The surface we are looking at belongs to phosphoribosylglycinamide formyltransferase from Anaplasma phagocytophilum: a strand with backbone groups available for pairing, beside a helix with a largely nonpolar face. Our 77-residue minibinder lays its first strand along that strand and its first helix against that face. The structures here are computed, and every change in binding is a prediction, with nothing measured.

The target sequence: MTFVVRRRPLDIEHISTVLREHDVDLVCLAGFMSILPEKFVTDWHHKIINIHPSLLPSFKGLNAQEQAYKAGVKIAGCTLHYVHPELDAGPIIMQAAVPVLREDTAESLASRILAAEHVCYPKGVKLIAQDKIKLCDDGTVQIKMISYYFKRISNKKS

The starting binder: MKIAIVFTAADAEQAVEIYRAVEDDADEITLDDLDEDPTATRDRGRRVRRVYGDDGELLARLIYDPDGELVRLEVPR

The predicted pose of the binder on its target:
């Protein structure tokens, strides 16, 4: 038997205190997340990331796996994204696709999506930590390639 | 880069996976367990939360001080 001690409502002041004490550059949310207060999201603009169990912009909101299953899509997946005040609408960092199989239930599809989340999330954060991600002014996210290009050109010419 | 990983007990496995992915690249990593779990399983007088994978393997041990702050992550190799 497992006891789960539930927190009271999300303690945004505790989170804010931790973030400020450590001069945090990036916040990774891992797990269920209540809707964050708009002020908090704007105060930490483009510093908060989360993963959503659909291929955004499709199937925003709760129960995205069930939405996808009921819609009859053949390809589902997950999306790593920056958190935005509008739910599930922030810039997309990375996506992982999974097939929807003929024998799937909503539960088996959700499990396959979850397995993809566990691969996608660490991979995306590693790219950010390695400074390989650029969030552009137009709201797109790009992987940086210029450093490899300059190294190759310099070596050949010298 | 200084990274905070904010997680609940139900998602501690994912938090550990993120930590392991960036431990060599980040300048500082802060783990913030939202559960405020003073009832974490005790082991030799320490507050310890054990994180298991889907097939029952131990992925990590989260070690807390008496004030409930996470002070060490022990990951088997």
């Amino acid at each position: 038997m497992t006891f789960v001690v539930r927190r009271r409502p999300l303690d945004i002041e505790h989170i804010s205190t931790v973030l400020r004490e450590h001069d945090v550059d990036l916040v990774c949310l891992a797990g269920f997340m209540s809707i964050l207060p708009e002020k908090f999201v704007t105060d930490w603009h483009h510093k908060i990331i989360n993963i959503h169990p659909s291929l955004l912009p499709s199937f925003k909101g709760l129960n995205a796996q069930e939405q996808a299953y009921k819609a009859g899509v053949k390809i589902a997946g997950c999306t790593l994204h920056y958190v935005h005040p509008e739910l599930d609408a922030g810039p997309i960092i990375m996506q992982a696709a999974v097939p929807v199989l003929r024998e799937d239930t909503a539960e088996s599809l959700a499990s396959r999506i979850l397995a993809a989340e566990h691969v996608c999330y660490p991979k995306g954060v590693k790219l950010i930590a390695q400074d390989k991600i650029k969030l552009c002014d137009d709201g797109t996210v790009q992987i940086k390639m210029i450093s490899y290009y300059f190294k190759r050109i310099s070596n050949k010419k010298s | 880069m200084k990274i905070a990983i904010v997680f609940t007990a139900a998602d501690a496995e994912q938090a550990v996976e993120i930590y392991r992915a960036v431990e060599d690249d980040a300048d500082e990593i802060t783990l913030d367990d939202l559960d405020e779990d003073p009832t974490a399983t005790r082991d030799r007088g320490r507050r310890v939360r054990r994180v298991y994978g889907d097939d029952g393997e131990l992925l990590a041990r989260l070690i807390y001080d008496p004030d409930g702050e996470l002070v060490r992550l022990e990951v088997p190799r």

Binder residues K2, A4 and V6 make backbone hydrogen bonds along the target from D25 to A30, while the binder's helix covers the target from H118 to Q130. Each round mutates the best binder so far, which we call the baseline.

## Round 1: positions 11 and 15

We begin with D11→F and A15→F, and predicted binding is greatly reduced. Binder D11 rests against target A30 and G31, and binder A15 just grazes that A30. The variant cannot be placed reliably, so its contacts are unknown. Two aromatic rings may be too bulky beside this target loop. We keep the starting design.

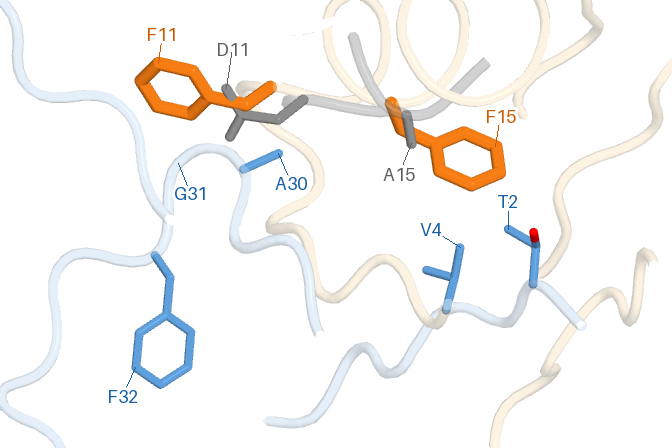
D11→F and A15→F near target A30, G31 and F32, with old side chains gray, new ones orange and target residues blue. Here and below, any dashes link polar atoms that lie close in one sampled model; the discussion ignores those that don't recur across predictions.

## Round 2: positions 14 and 30

With Q14→M and T30→I, the binder outperforms the baseline in silico. Glutamine at 14 touches target H118 and Y121; methionine keeps both and reaches target A30, E117 and P122. Isoleucine, like the threonine it replaces, leans on target H22. Elsewhere, binder E36 gains a salt bridge to target R8.

Both mutations replace polar side chains with nonpolar ones that are probably easier to bury, though we cannot divide the credit. This becomes the baseline.

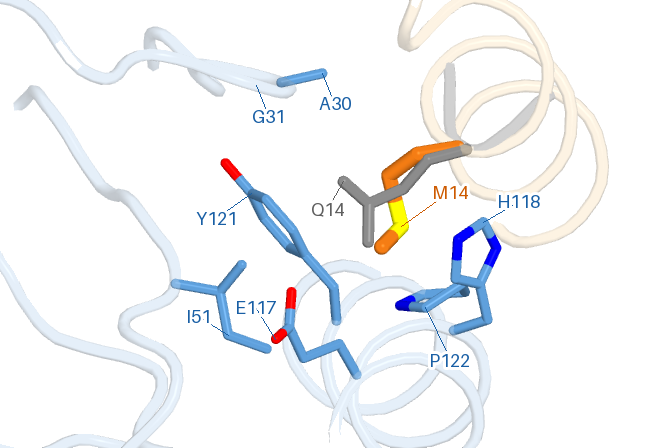
Q14→M among target A30, E117, H118, Y121 and P122.

## Round 3: positions 25 and 28

Next come D25→L and E28→R, and the predicted effect is negative. Binder D25 forms a salt bridge with target K126 and a hydrogen bond with target Q130. Leucine keeps those neighbours but can make neither bond, a plausible cost. The new arginine pairs through its backbone with target F3, while binder I30 leaves target H22. The baseline stands.

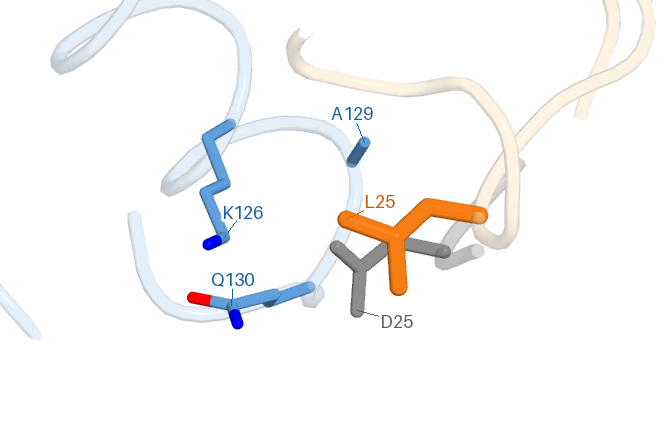
D25→L beside target K126, A129 and Q130.

## Round 4: positions 21 and 22

A21→L and V22→A, neighbours in the binder's first helix, leave predicted binding essentially unchanged. Growing position 21 extends its packing from target P122 to K123 and K126. Shrinking position 22 gives up target K126 and A129, leaving only V125. Gain and loss may cancel, and neither mutation is kept.

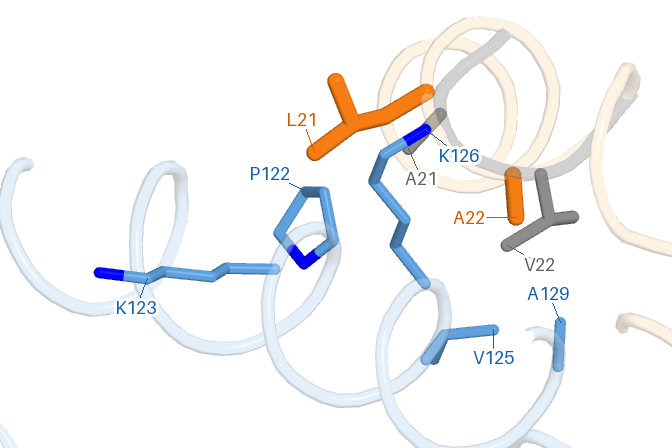
A21→L and V22→A against target P122, K123, V125, K126 and A129.

## Round 5: positions 18 and 34

The variant with I18→K and L34→V is predicted to bind far worse. Binder I18 nestles among target Y121, P122 and V125, and binder L34, in a loop, meets target I15 and F32. No dependable arrangement emerges for the variant. Burying a charge on that nonpolar helix face is a likely problem, although the shorter valine could contribute. We discard both.

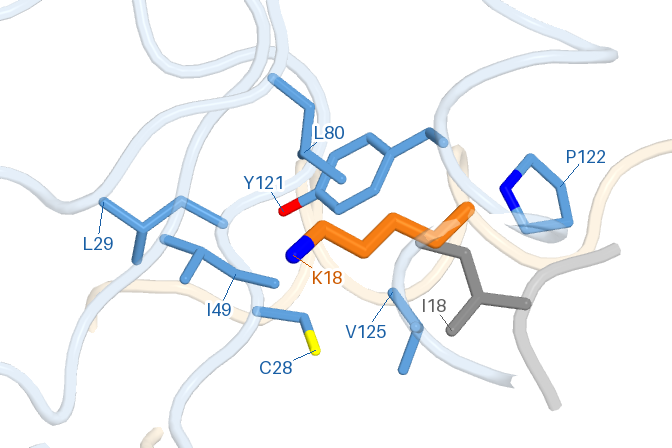
I18→K overlaid on the baseline complex, near target C28, Y121, P122 and V125.

## Round 6: positions 13 and 21

E13→D with A21→D underperforms by a wide margin in silico. In the baseline helix, E13 touches target H118, while A21 sits on target P122 and bonds through its backbone to target K126. The variant's placement is uncertain. Aspartate may be too short at 13 or too costly to strip of water at 21, and neither is retained.

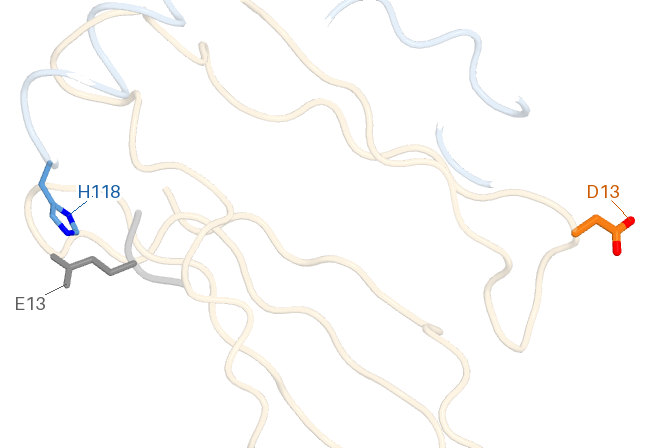
E13→D superimposed on the baseline complex, beside target H118.

## Round 7: positions 3 and 22

Now take I3→M and V22→M, a pair that is far inferior by the score. Position 3, on the binder's first strand, keeps target L26 and adds A129, but position 22 loses target K126 and A129. The binder shifts, and its M14 and I18 both leave target P122. Perhaps the longer side chains pry the helix from its seat. We stay with the baseline.

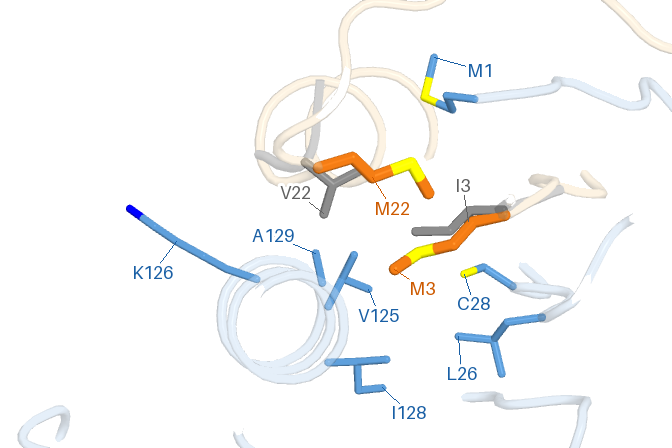
I3→M and V22→M with target L26, V125, K126 and A129.

## Round 8: positions 2 and 30

For K2→E and I30→M, the predicted effect is strongly negative. Glutamate preserves the lysine's strand pairing and adds hydrogen bonds to target M1 and T2. Methionine at 30, however, loses target H22 and finds no stable partner. The binder moves, and its helix loses contacts with target H118 and K126. The new bonds apparently cannot make up for this, so both mutations are dropped.

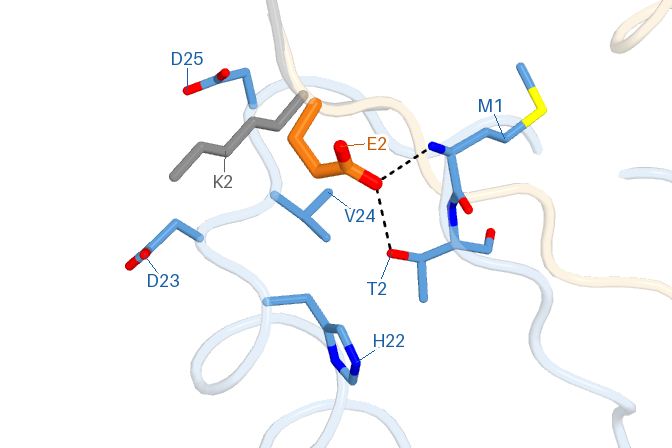
K2→E near target M1, T2 and H22 through D25.

## Round 9: positions 11 and 17

With D11→T and E17→L, predicted binding is improved. Aspartate at 11 simply lies against target A30 and G31, whereas threonine hydrogen-bonds to the backbone of that A30. Leucine at 17 stays on target H118 without the glutamate's hydrogen bond, and binder D54 now bonds to that histidine.

A small hydrogen-bond donor may suit the target loop, and leucine may cover the histidine ring well, but neither mutation is tested alone. Both join the baseline.

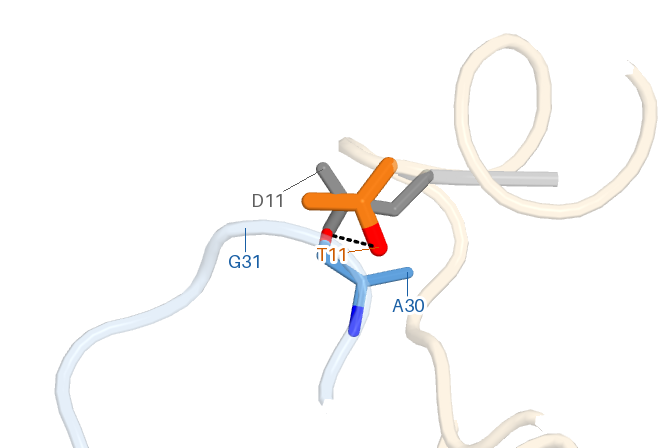
D11→T beside target A30 and G31.

## Round 10: positions 6 and 14

V6→L and M14→Q come out about level with the baseline by the score. Leucine retains the backbone bonds at 6 and trades target F32 for V27. Glutamine at 14 loses target E117 but holds A30, H118 and Y121. So methionine may not be essential there, unless the leucine compensates. The baseline keeps V6 and M14.

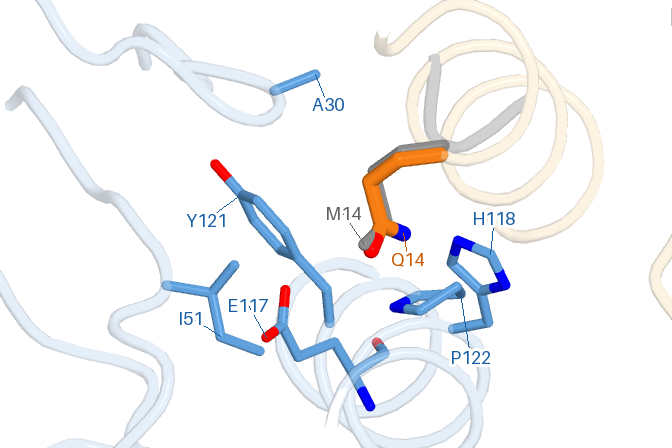
M14→Q among target A30, E117, H118 and Y121.

## Round 11: positions 28 and 70

After E28→F and L70→I, the design is predicted to bind worse. Position 28 goes from resting on target F3 to pairing with its backbone, while binder I29 loses its backbone bonds to target M1 and F3. Position 70 touches target V4 either way. Disturbed pairing along the binder's second strand is a reasonable suspect, and we set this variant aside.

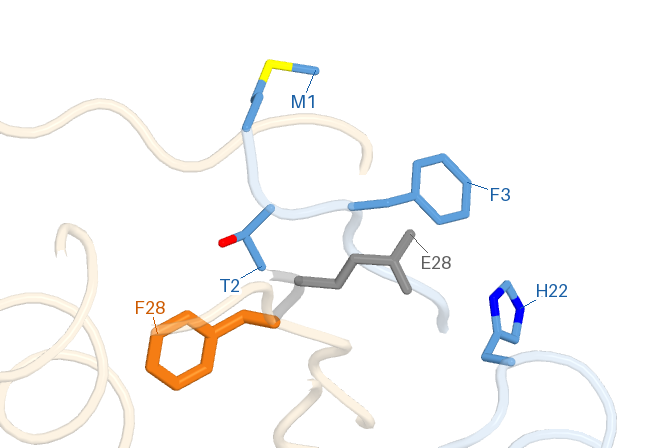
E28→F near target M1, T2, F3 and H22.

## Round 12: positions 14 and 17

The predicted effect of M14→L and L17→R is roughly neutral. Leucine at 14 keeps target A30, H118 and Y121, losing E117. Arginine at 17 still lies against target H118, perhaps using its long hydrocarbon stem, though binder D54 loses its bond there. Both positions seem to allow some variety, and the baseline holds.

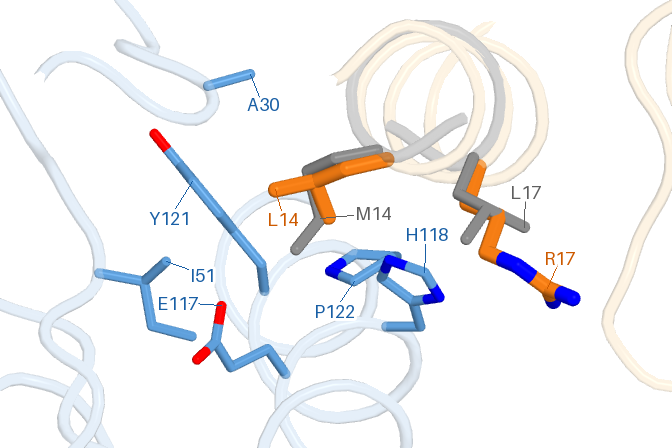
M14→L and L17→R with target A30, E117, H118 and Y121.

## Round 13: positions 33 and 35

We try D33→E with D35→I, and predicted binding is about the same. Either acid at 33 only brushes the target loop around R7. At 35, a backbone hydrogen bond to target R7 gives way to packing against it, possibly an even exchange. Neither mutation goes forward.

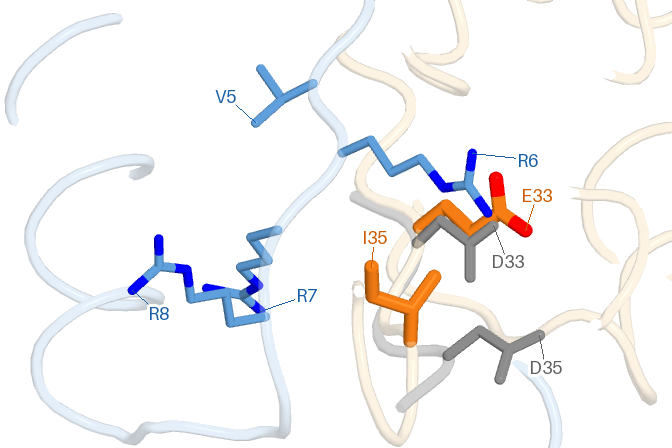
D35→I and D33→E along target V5, R6, R7 and R8.

## Round 14: positions 3 and 33

I3→G together with D33→Y underperforms in silico. In this baseline, I3 lightly touches target L26, C28, V125 and A129; glycine only skims target V24 and L26. Position 33 remains marginal as tyrosine, and binder M1 loses target D25. These faint contacts explain little, though glycine's flexibility could loosen the binder's first strand. The baseline remains.

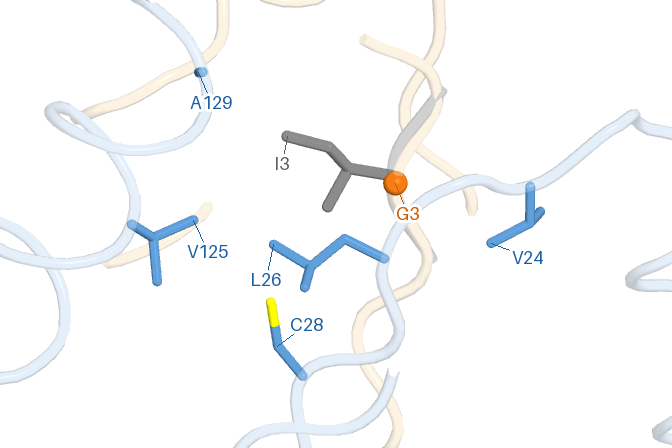
I3→G near target V24, L26, C28, V125 and A129.

## Round 15: positions 17 and 35

With L17→Y and D35→N, predicted binding is sharply reduced. Binder L17 covers target H118, and binder D35 bonds through its backbone to target R7, but we have no trustworthy view of their replacements. Since arginine at 17 and isoleucine at 35 are tolerated in other pairs, the broad, rigid tyrosine ring is a tentative suspect. We keep neither mutation.

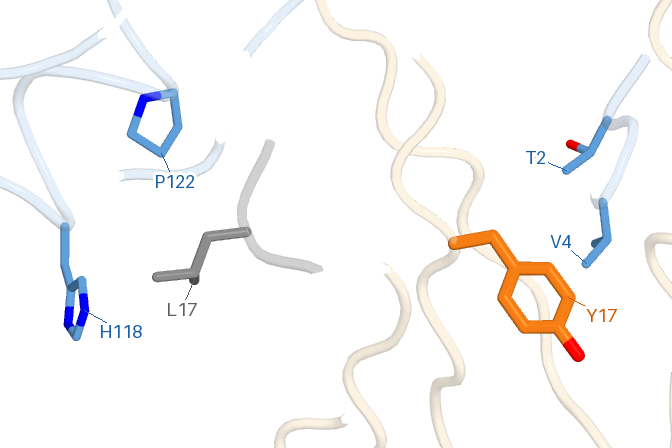
L17→Y overlaid on the baseline complex, near target T2, V4, H118 and P122.

## Round 16: positions 29 and 69

The design carrying I29→N and E69→Q is inferior by the score. Binder I29 pairs with the backbone of target M1 and F3, whereas asparagine hardly reaches that strand. Binder Y19 and I30 also lose target T2 and V5, respectively, and position 69 loosens from target R6. Asparagine's weaker preference for strands could matter, as could removing a negative charge beside arginine. The baseline is retained.

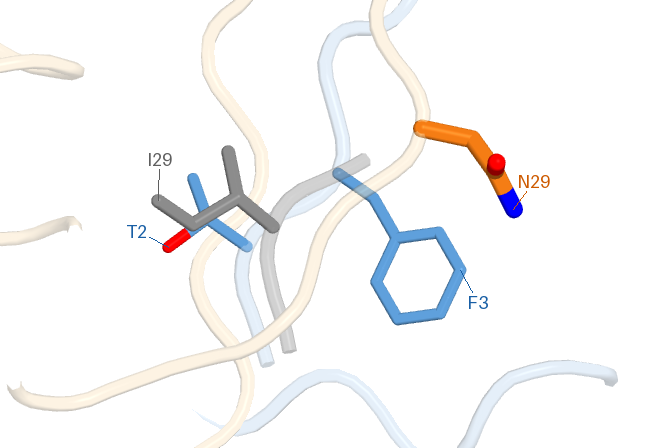
I29→N beside target T2 and F3, with the old binder superimposed on the new arrangement.

## What the predictions favor

The best design is the one from round 9. It carries D11→T, Q14→M, E17→L and T30→I, and is predicted to bind far better than the start, with a confidently modelled interface.

Its sequence: MKIAIVFTAATAEMAVLIYRAVEDDADEIILDDLDEDPTATRDRGRRVRRVYGDDGELLARLIYDPDGELVRLEVPR

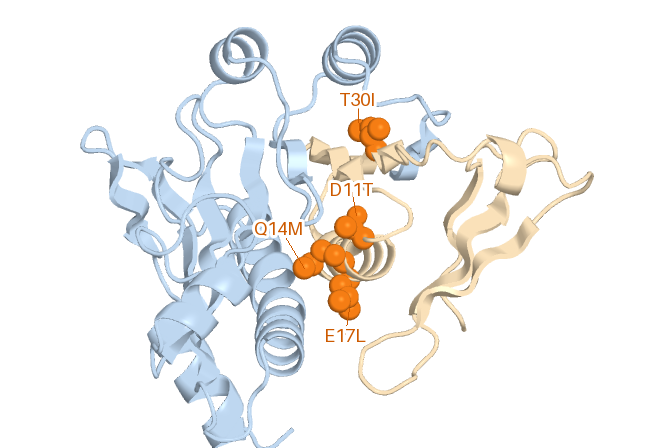
The whole final complex, with the target pale blue, the binder pale orange and side chains that differ from the start as orange spheres.

So what does this target want? The predictions favor backbone pairing along two strands: binder positions 2, 4 and 6 against target D25 to A30, and binder positions 29 and 31 against target M1, F3 and V5. Strand-friendly side chains appear to support this, including isoleucine at binder positions 3, 29 and 30.

On the binder's helix, they favor nonpolar residues at 18, 21 and 22 over target Y121, P122 and V125, with an acid at 25 for target K126. They also favor threonine at binder position 11 beside target A30, and methionine at 14 and leucine at 17 around target H118, with some latitude at those last two.

Because the mutations come in pairs, the warnings are inferences. In the binder, the predictions argue against charge at 18 or 21, aromatic rings at 11, 15 or 17, losing the acid at 25, and changes that unpair a strand or unseat the helix, even when they add contacts elsewhere.